# Substitutions in a nanobody directed at a Catenibacterium DUF2599 protein

Target, a DUF2599 domain-containing protein from Catenibacterium: MDMLKASIKTYTYNEYFKSVKWITRKGVVSLSITPTSKLYGRTYNNANVLAVHAATAWSLLYKKHKSSSKWKNTASLEAQFNCHVIFAGPNKTPWNIEPHRTETNWAIVVKNFCNP

Starting nanobody (VHH): QVQLQESGGGLVQAGGSLRLSCAASGNISSIKLVGWYRQAPGKERELVASISITLYIYYADSVKGRFTISRDNAKNTVYLQMNSLKPEDTAVYYCAALVNPGFDMPGLGDKDMDYWGQGTQVTVSS

Predicted starting complex, target first:
Amino acid sequence: MDMLKASIKTYTYNEYFKSVKWITRKGVVSLSITPTSKLYGRTYNNANVLAVHAATAWSLLYKKHKSSSKWKNTASLEAQFNCHVIFAGPNKTPWNIEPHRTETNWAIVVKNFCNP
Amino acid sequence: QVQLQESGGGLVQAGGSLRLSCAASGNISSIKLVGWYRQAPGKERELVASISITLYIYYADSVKGRFTISRDNAKNTVYLQMNSLKPEDTAVYYCAALVNPGFDMPGLGDKDMDYWGQGTQVTVSS
């Protein structure tokens, strides 16, 4: 058992996400995510703690939104979400993840600014 | 400051296996991603595999299905399990750590990584 994971208090959906809404920009559907500081790397001195929160937040996001008719390509959406956690952080919000994208190759996702 | 030390390289016959280790020390809690890179003689250093703190994994097409990257947080070590080795896998293998990812020009290329190990030689004989 990973003792660090067992000791980390996680948060609720509303504690991780200030706003999550479906938007359309120039015909492209996105799930537009405004995180709270609970999902910023700088909030934690330990990147592994951030990883636990990112996984928890993703699970909550998935559970709440997976039934939407706009939700598709879950693996790509997860890659896009985690890319924003690591590379975007507070520097560019909202975090937009786009269901029409199918790419899950992490190097390509990162190179395309978390929206392959 | 992060220090990286590779180990586990060596000489192996084609079809064999090796496990490389990348042990991290120093400010290890700042590491957001570790990548394995390799450089064959006369070639540019290329990304082979990477693993993020959120456990997102990348493999180069040339190694997919044969190599496995993994992480042991208790030992602060990232592994590259290399199976079904081919002479084309002969190279110096480096681990590198990403600490301060940039958003303006994000990437997992050579110049994007913040810290590098010294390299370990892998030689696959025909």

The modelled site was mostly helical. It included a stretch of the target around Ala47 to Ala54, another around Asn82 to Ala88, and a third from Trp106 to Lys111, bordered by loop residues such as Lys92, Asn105, Phe113 and Cys114. Numbering is sequential along each chain and follows no antibody scheme.

All structures and outcomes were computed rather than measured, so every effect on binding is a prediction. Each candidate was made from, and compared with, the best design up to that point, called the parent. The first parent was the starting nanobody, which could not be placed on the target with confidence.

## Side chains across the three CDRs

In predicted binding, the Y56I+F103S candidate was impaired. It removed aromatic rings from both CDR2 and CDR3. Neither it nor the parent had a reliable pose, so the loss could not be traced to a contact or to either substitution.

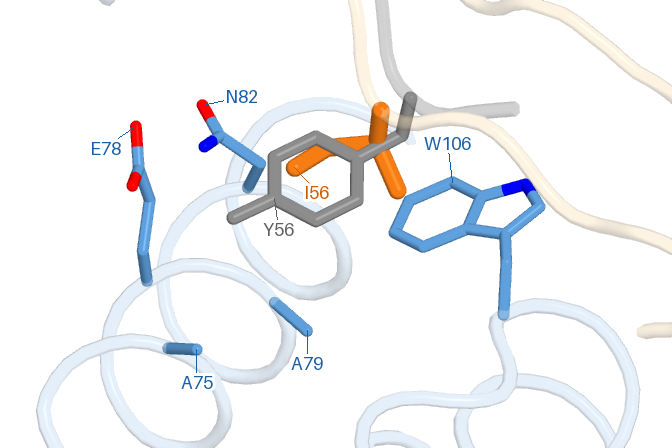
Y56I with target Glu78, Ala79, Asn82 and Trp106; in the close-ups, the old side chain is gray, the new one orange and target residues blue. Each close-up shows one of several predicted models, with close polar atoms joined by dashes; the description keeps to bonds found in a majority of the models.

The computed outcome of K32F for engagement of the target was a loss. A flexible, positively charged CDR1 side chain became a nonpolar ring, but the placement stayed uncertain and offered no explanation.

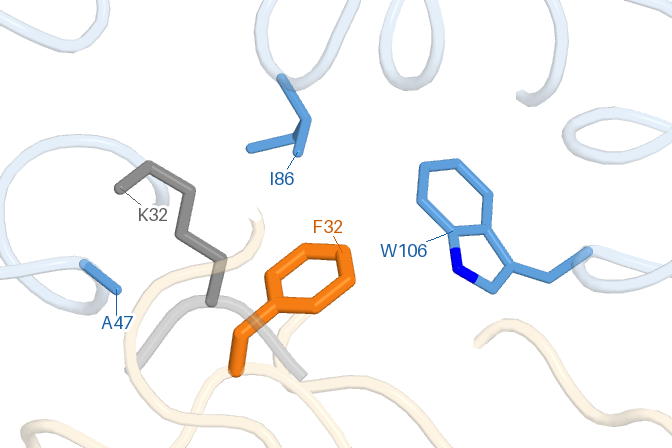
K32F with target Ala47, Ile86 and Trp106.

The I53L+G107E candidate was predicted to bind less tightly than the parent. It shifted a side-chain branch in CDR2 and replaced a flexible CDR3 glycine with an acidic residue. Again there were no dependable contacts to interpret.

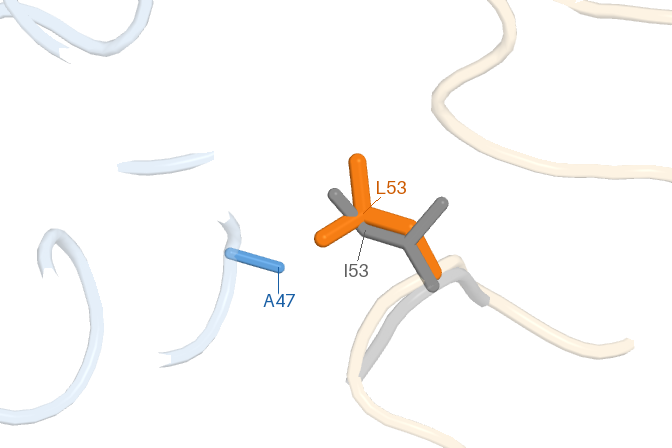
I53L near target Ala47, with the parent laid onto the candidate's pose.

With Y58K, modelled binding deteriorated relative to the parent. Exchanging this CDR2 ring for a positive charge left the pose unresolved and the cause unknown. The starting sequence remained the parent.

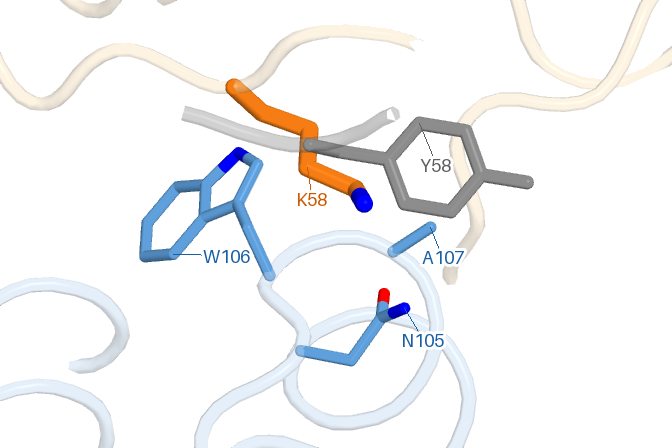
Y58K with target Asn105, Trp106 and Ala107.

In terms of predicted binding, the F103W candidate was improved. Whereas the Phe103 parent had no settled position, the new CDR3 tryptophan lay against target Phe87, Ala88, Lys92, Phe113 and Cys114. The larger indole probably covered this aromatic and aliphatic patch more fully than a phenyl ring could, giving the loop an anchor. F103W was carried forward.

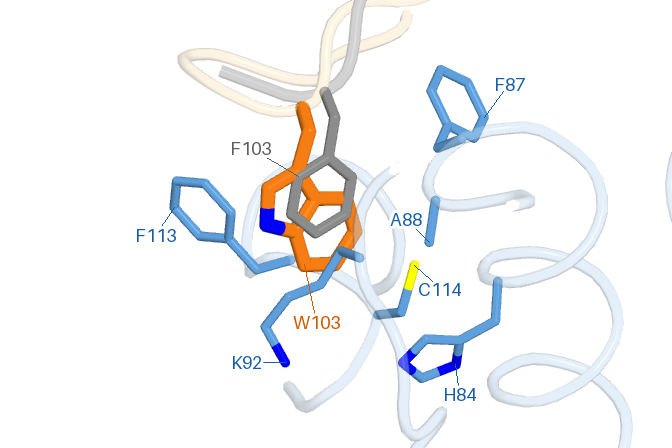
F103W among target His84, Phe87, Ala88, Lys92, Phe113 and Cys114.

## CDR2 beside target Asn82 and Trp106

The predicted result of S52K+Y56K was a large loss of engagement. In the parent, binder Ser52 grazed target Ile86 and Trp106, while binder Tyr56 rested on target Glu78, Ala79 and Trp106. The candidate could no longer be placed reliably. Two long, charged side chains may have suited this partly nonpolar surface poorly despite the nearby glutamate, although their effects were not separated.

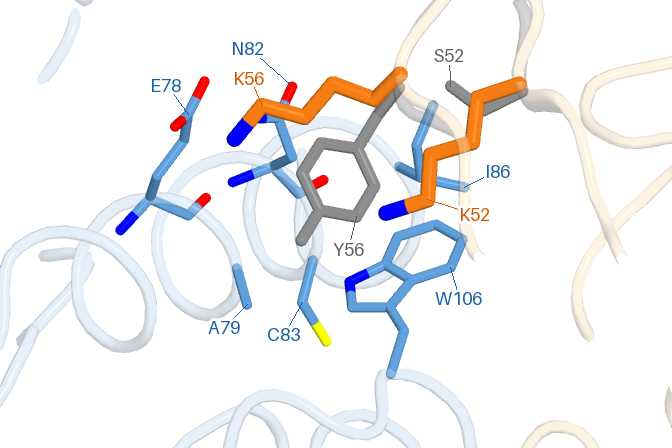
S52K+Y56K laid onto the parent's pose, with target Glu78, Asn82, Ile86 and Trp106.

The S52D+T54P candidate was expected to bind far less tightly than the parent. Binder Thr54 had contacted target Ala51 and hydrogen-bonded to target Asn82, and no credible pose survived the change. Proline lacks both a hydroxyl and a backbone NH and restricts loop shape, while aspartate at position 52 would bring a charge near target Ile86 and Trp106. Either could have been responsible.

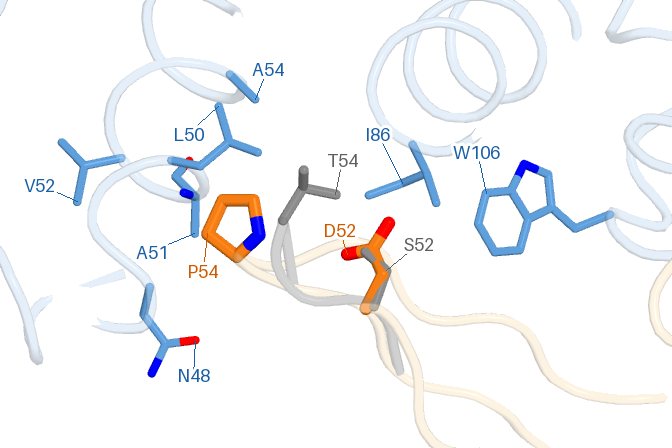
S52D+T54P laid onto the parent's pose, with target Ala51, Ala54, Ile86 and Trp106.

For S50R+T54V, computed binding deteriorated sharply. Binder Ser50 had only brushed target Trp106, and arginine may have been too large for that space. Valine kept the shape of binder Thr54 but lacked its hydroxyl, a possible partner for target Asn82. The pose became uncertain, and neither explanation could be singled out.

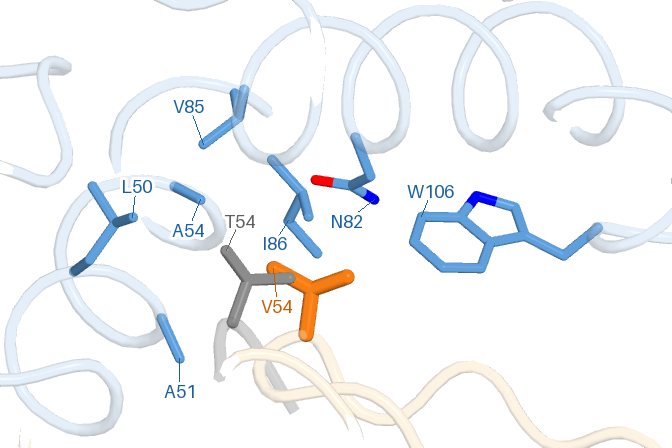
T54V with target Ala51, Ala54, Asn82, Val85 and Ile86.

Predicted binding of the S52V+Y58H candidate was impaired. Binder Tyr58 had lain against target Asn105 and Trp106, with binder Ser52 also at the edge of that tryptophan. A smaller, more polar ring at position 58 and a branched residue at position 52 may have disturbed this fit, but the candidate gave no trustworthy structure in which to check.

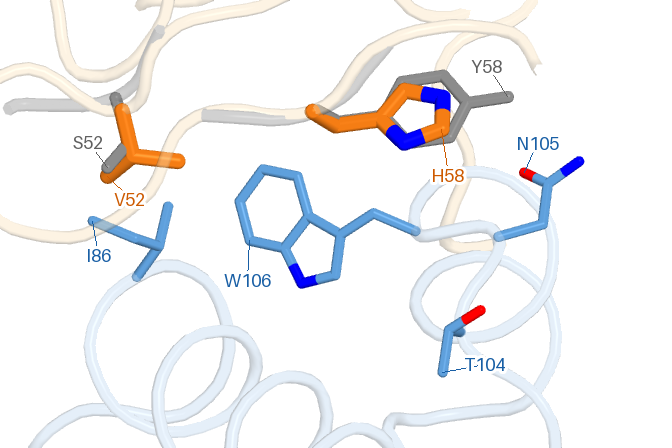
S52V+Y58H laid onto the parent's pose, with target Ile86, Thr104, Asn105 and Trp106.

## CDR3 over target Phe87, Val110 and Phe113

The modelled outcome of L98Y+L108I was a large loss. In the parent, binder Leu98 met target Phe87, and binder Leu108 met target Trp106 and Ala107. The candidate had no well-defined pose. Both replacements retained considerable nonpolar surface, which suggested that size or shape mattered at one or both positions.

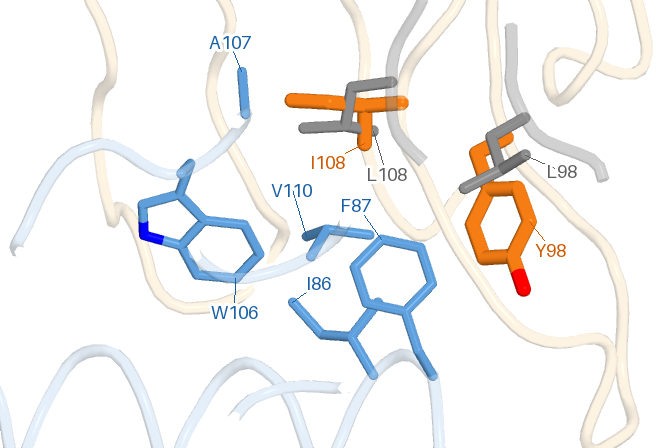
L98Y+L108I with target Ile86, Phe87, Trp106, Ala107 and Val110.

The P106V candidate was predicted to bind much less tightly than the parent. Binder Pro106 had sat against target Val110 and Phe113, whereas the valine variant could not be positioned with confidence. Because valine is also small and nonpolar, the loss pointed to proline's ring shape or its restraint of the CDR3 backbone.

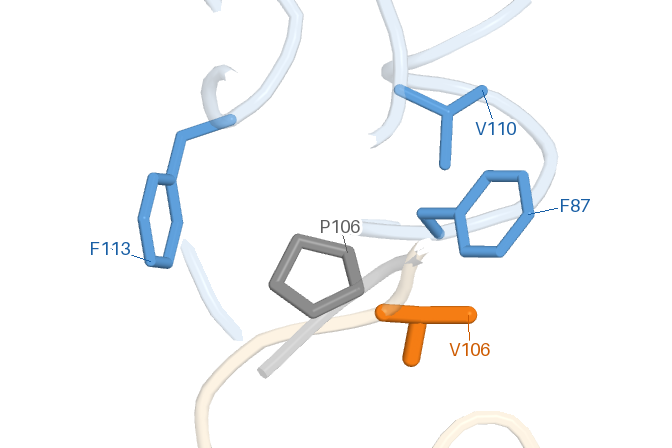
P106V laid onto the parent's pose, with target Phe87, Val110 and Phe113.

With P106Y, expected binding deteriorated greatly. Tyrosine might in principle have stacked against target Phe113, but no reliable arrangement replaced the proline contacts. Together with the valine result, this suggested that neither aliphatic nor aromatic surface made up for proline's geometry. The parent still carried F103W alone.

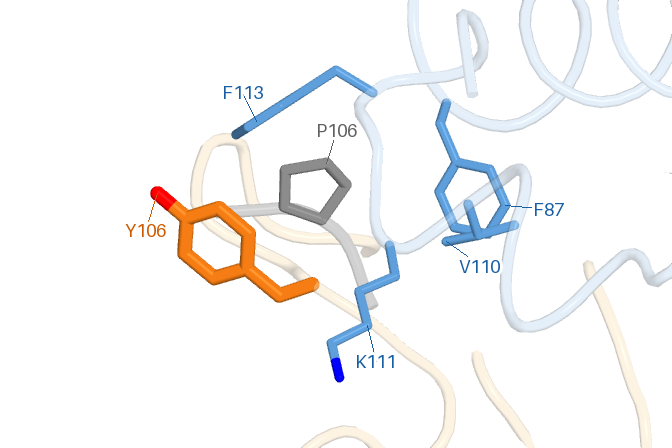
P106Y with target Phe87, Val110, Lys111 and Phe113.

## CDR2 and CDR3 around target Ile86 and Trp106

In predicted binding, the T54L+Y56N candidate was greatly improved. Binder Thr54 had touched target Ala51 and hydrogen-bonded to target Asn82. Leucine gave up that bond but reached across target Ala51, Ala54, Asn82, Val85 and Ile86. At binder position 56, asparagine lost the tyrosine's contacts with target Glu78 and Ala79, stayed against target Trp106, and both touched and hydrogen-bonded to target Asn82. Elsewhere, binder Pro106 gained contact with target Phe87, and binder Ile53 left target Leu50.

The bond to target Asn82 had thus passed from position 54 to position 56, plausibly allowing leucine to fill a nonpolar patch without leaving that amide unpaired. The earlier proline and valine variants had neither leucine's reach nor asparagine at position 56. The gain could be credited only to the pair, and both substitutions were carried forward.

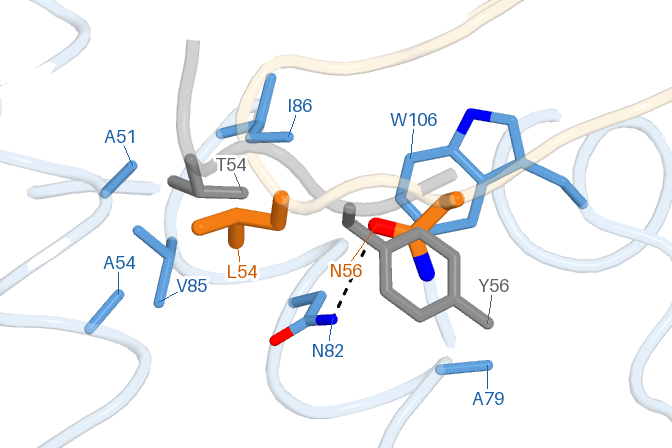
T54L+Y56N with target Ala51, Ala54, Asn82, Val85, Ile86 and Trp106.

The computed consequence of L98P+P106S was a large loss of engagement. Binder Leu98 had contacted target Phe87, but proline there made no lasting contact. Binder Pro106 had covered target Phe87, Val110 and Phe113, whereas serine only skimmed target Lys111. Binder Tyr58 also left target Asn105, while binder Ser29 and Asn73 picked up target Asn45 and Asn48, respectively. The nanobody appeared to have shifted as these CDR3 positions released the aromatic patch.

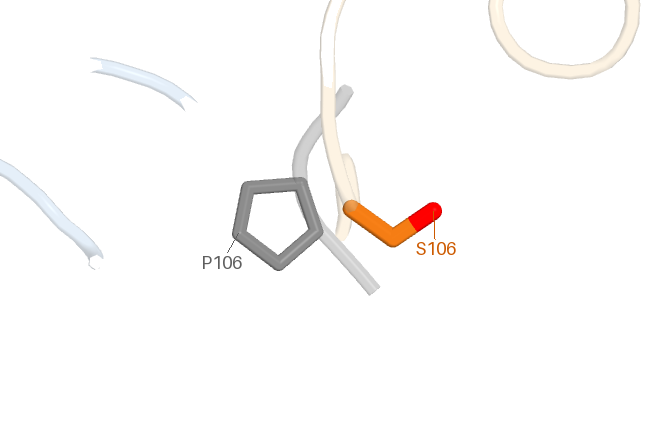
P106S with the parent laid onto the candidate's pose and no target residue near enough to be drawn.

The S52G candidate was predicted to bind far less tightly than the parent. Binder Ser52 rested on target Trp106 in this parent, and glycine kept no stable contact. Neighbouring contacts also changed: binder Asn56 lost its hydrogen bond and packing with target Asn82, and binder Leu54 left target Val85. A new backbone hydrogen bond from that leucine to target Asn82 did not compensate, nor did contacts from binder Leu55 to target Ile86 and Trp106. Serine may therefore have helped to hold CDR2 in shape, consistent with the losses in the paired candidates carrying lysine, aspartate or valine there.

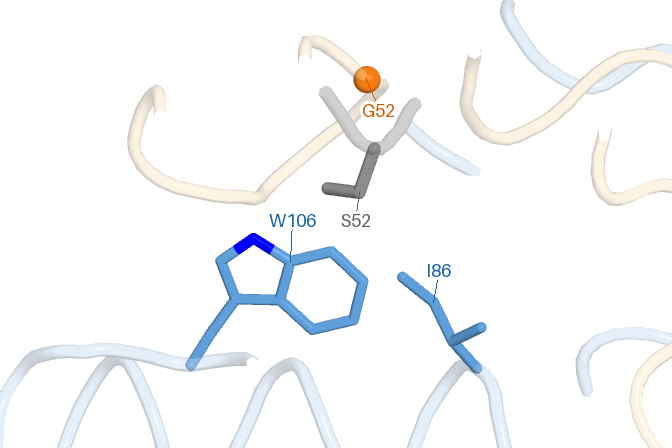
S52G with target Ile86 and Trp106.

For S50F+L108K, modelled binding deteriorated steeply. Binder Ser50 had lightly touched target Trp106, and binder Leu108 had lain across target Trp106, Ala107 and Val110. The candidate lacked a dependable pose. Crowding at position 50, as suspected for arginine, or a charge on the nonpolar surface facing position 108 could each have accounted for this.

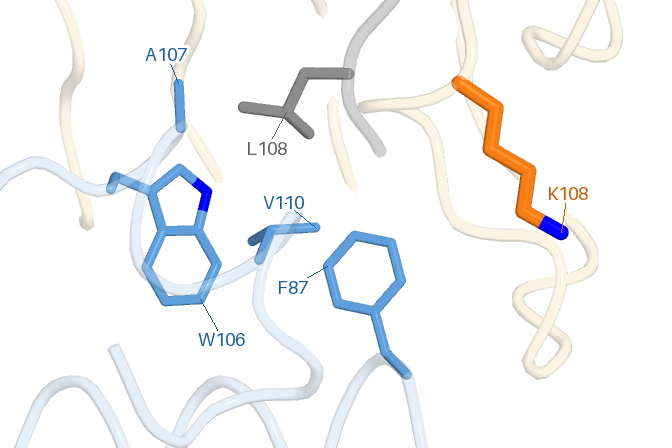
L108K laid onto the parent's pose, with target Phe87, Trp106, Ala107 and Val110.

## The loops facing target Ala47 and Ala107

Predicted binding of the K32Y+Y58G candidate was improved. In CDR1, Lys32 had made only glancing contact with target Ala47 and Ile86, whereas tyrosine settled against both and against target Leu50. In CDR2, glycine gave up the packing of Tyr58 on target Asn105, Trp106 and Ala107, keeping only faint contact with the first two. Next to it, however, binder Ile57 gained a backbone-to-backbone hydrogen bond with target Trp106. Binder Leu33 also reached target Phe87, and binder Ile53 reached target Asn48. Contacts from binder Ser29 to target Asn46 and binder Leu54 to target Val85 disappeared, as did a hydrogen bond from binder Arg71 to target Asn48.

The new ring probably suited its nonpolar neighbours better than lysine, while glycine may have let the two backbones approach. Yet K32F alone had been unfavourable in the starting design, as had the candidates with lysine or histidine at position 58. The benefit may therefore have depended on these particular residues, their pairing or the earlier substitutions. Both changes were carried forward.

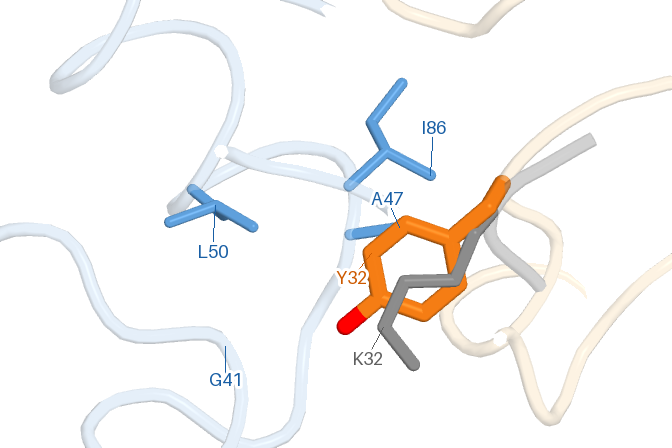
K32Y with target Gly41, Ala47, Leu50 and Ile86.

The predicted outcome of L108D for target engagement was a large loss. Binder Leu108 had rested against target Trp106 and Ala107, but aspartate held no persistent contact, probably because burying a carboxylate there was costly. The effect spread: binder Trp103 lost its backbone hydrogen bond with target Phe87, binder Leu33 left the same residue, and binder Tyr32 left target Ile86. New contacts from binder Leu33, Trp103 and Met105 to target Trp106, Asn91 and Phe113, respectively, did not offset this.

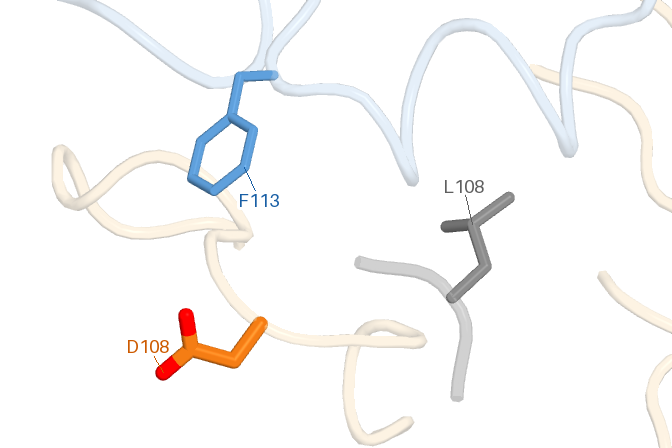
L108D with target Phe113, the parent laid onto the candidate's pose.

## The interface as a whole

The best design carried K32Y+T54L+Y56N+Y58G+F103W. It had a confidently modelled interface and was predicted to bind far better than the starting nanobody.

Its sequence: QVQLQESGGGLVQAGGSLRLSCAASGNISSIYLVGWYRQAPGKERELVASISILLNIGYADSVKGRFTISRDNAKNTVYLQMNSLKPEDTAVYYCAALVNPGWDMPGLGDKDMDYWGQGTQVTVSS

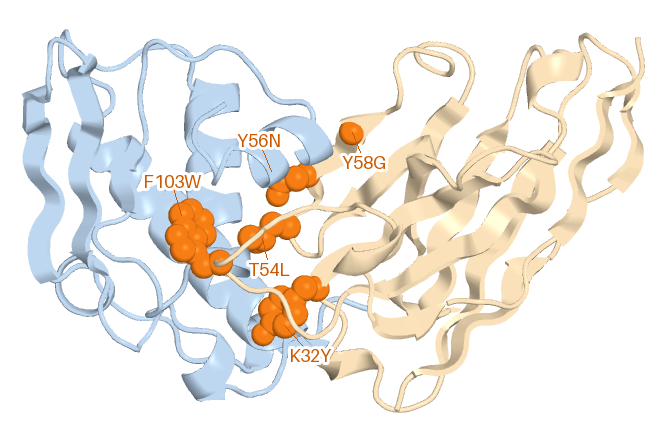
The whole final complex, with the target pale blue, the binder pale orange and side chains that differ from the start as orange spheres.

The predictions favoured a CDR3 that covered the target's aromatic surface with well-fitted nonpolar side chains. Binder Trp103, the only gain isolated by a single substitution, lay against target Phe87, Lys92 and Phe113 and bonded to the backbone of target Phe87. It was supported by binder Leu98 and Pro101 on that same phenylalanine, by a rigid proline at position 106, and by leucine at position 108 against target Trp106 and Ala107.

In CDR2, the models favoured a small serine at position 52, and leucine at position 54 paired with an asparagine at position 56 that could hydrogen-bond to target Asn82. They also favoured tyrosine at CDR1 position 32, facing target Ala47, Leu50 and Ile86, together with glycine at position 58, beside the backbone bond from binder Ile57 to target Trp106.

The clearest changes to avoid were replacing binder Pro106, placing an acid at position 108 and reducing binder Ser52 to glycine. Bulky residues at position 50, charged or branched residues at position 52, proline or valine at position 54, lysine or isoleucine at position 108 and replacement of binder Leu98 were also disfavoured in the predictions, although only in candidates that carried a second substitution.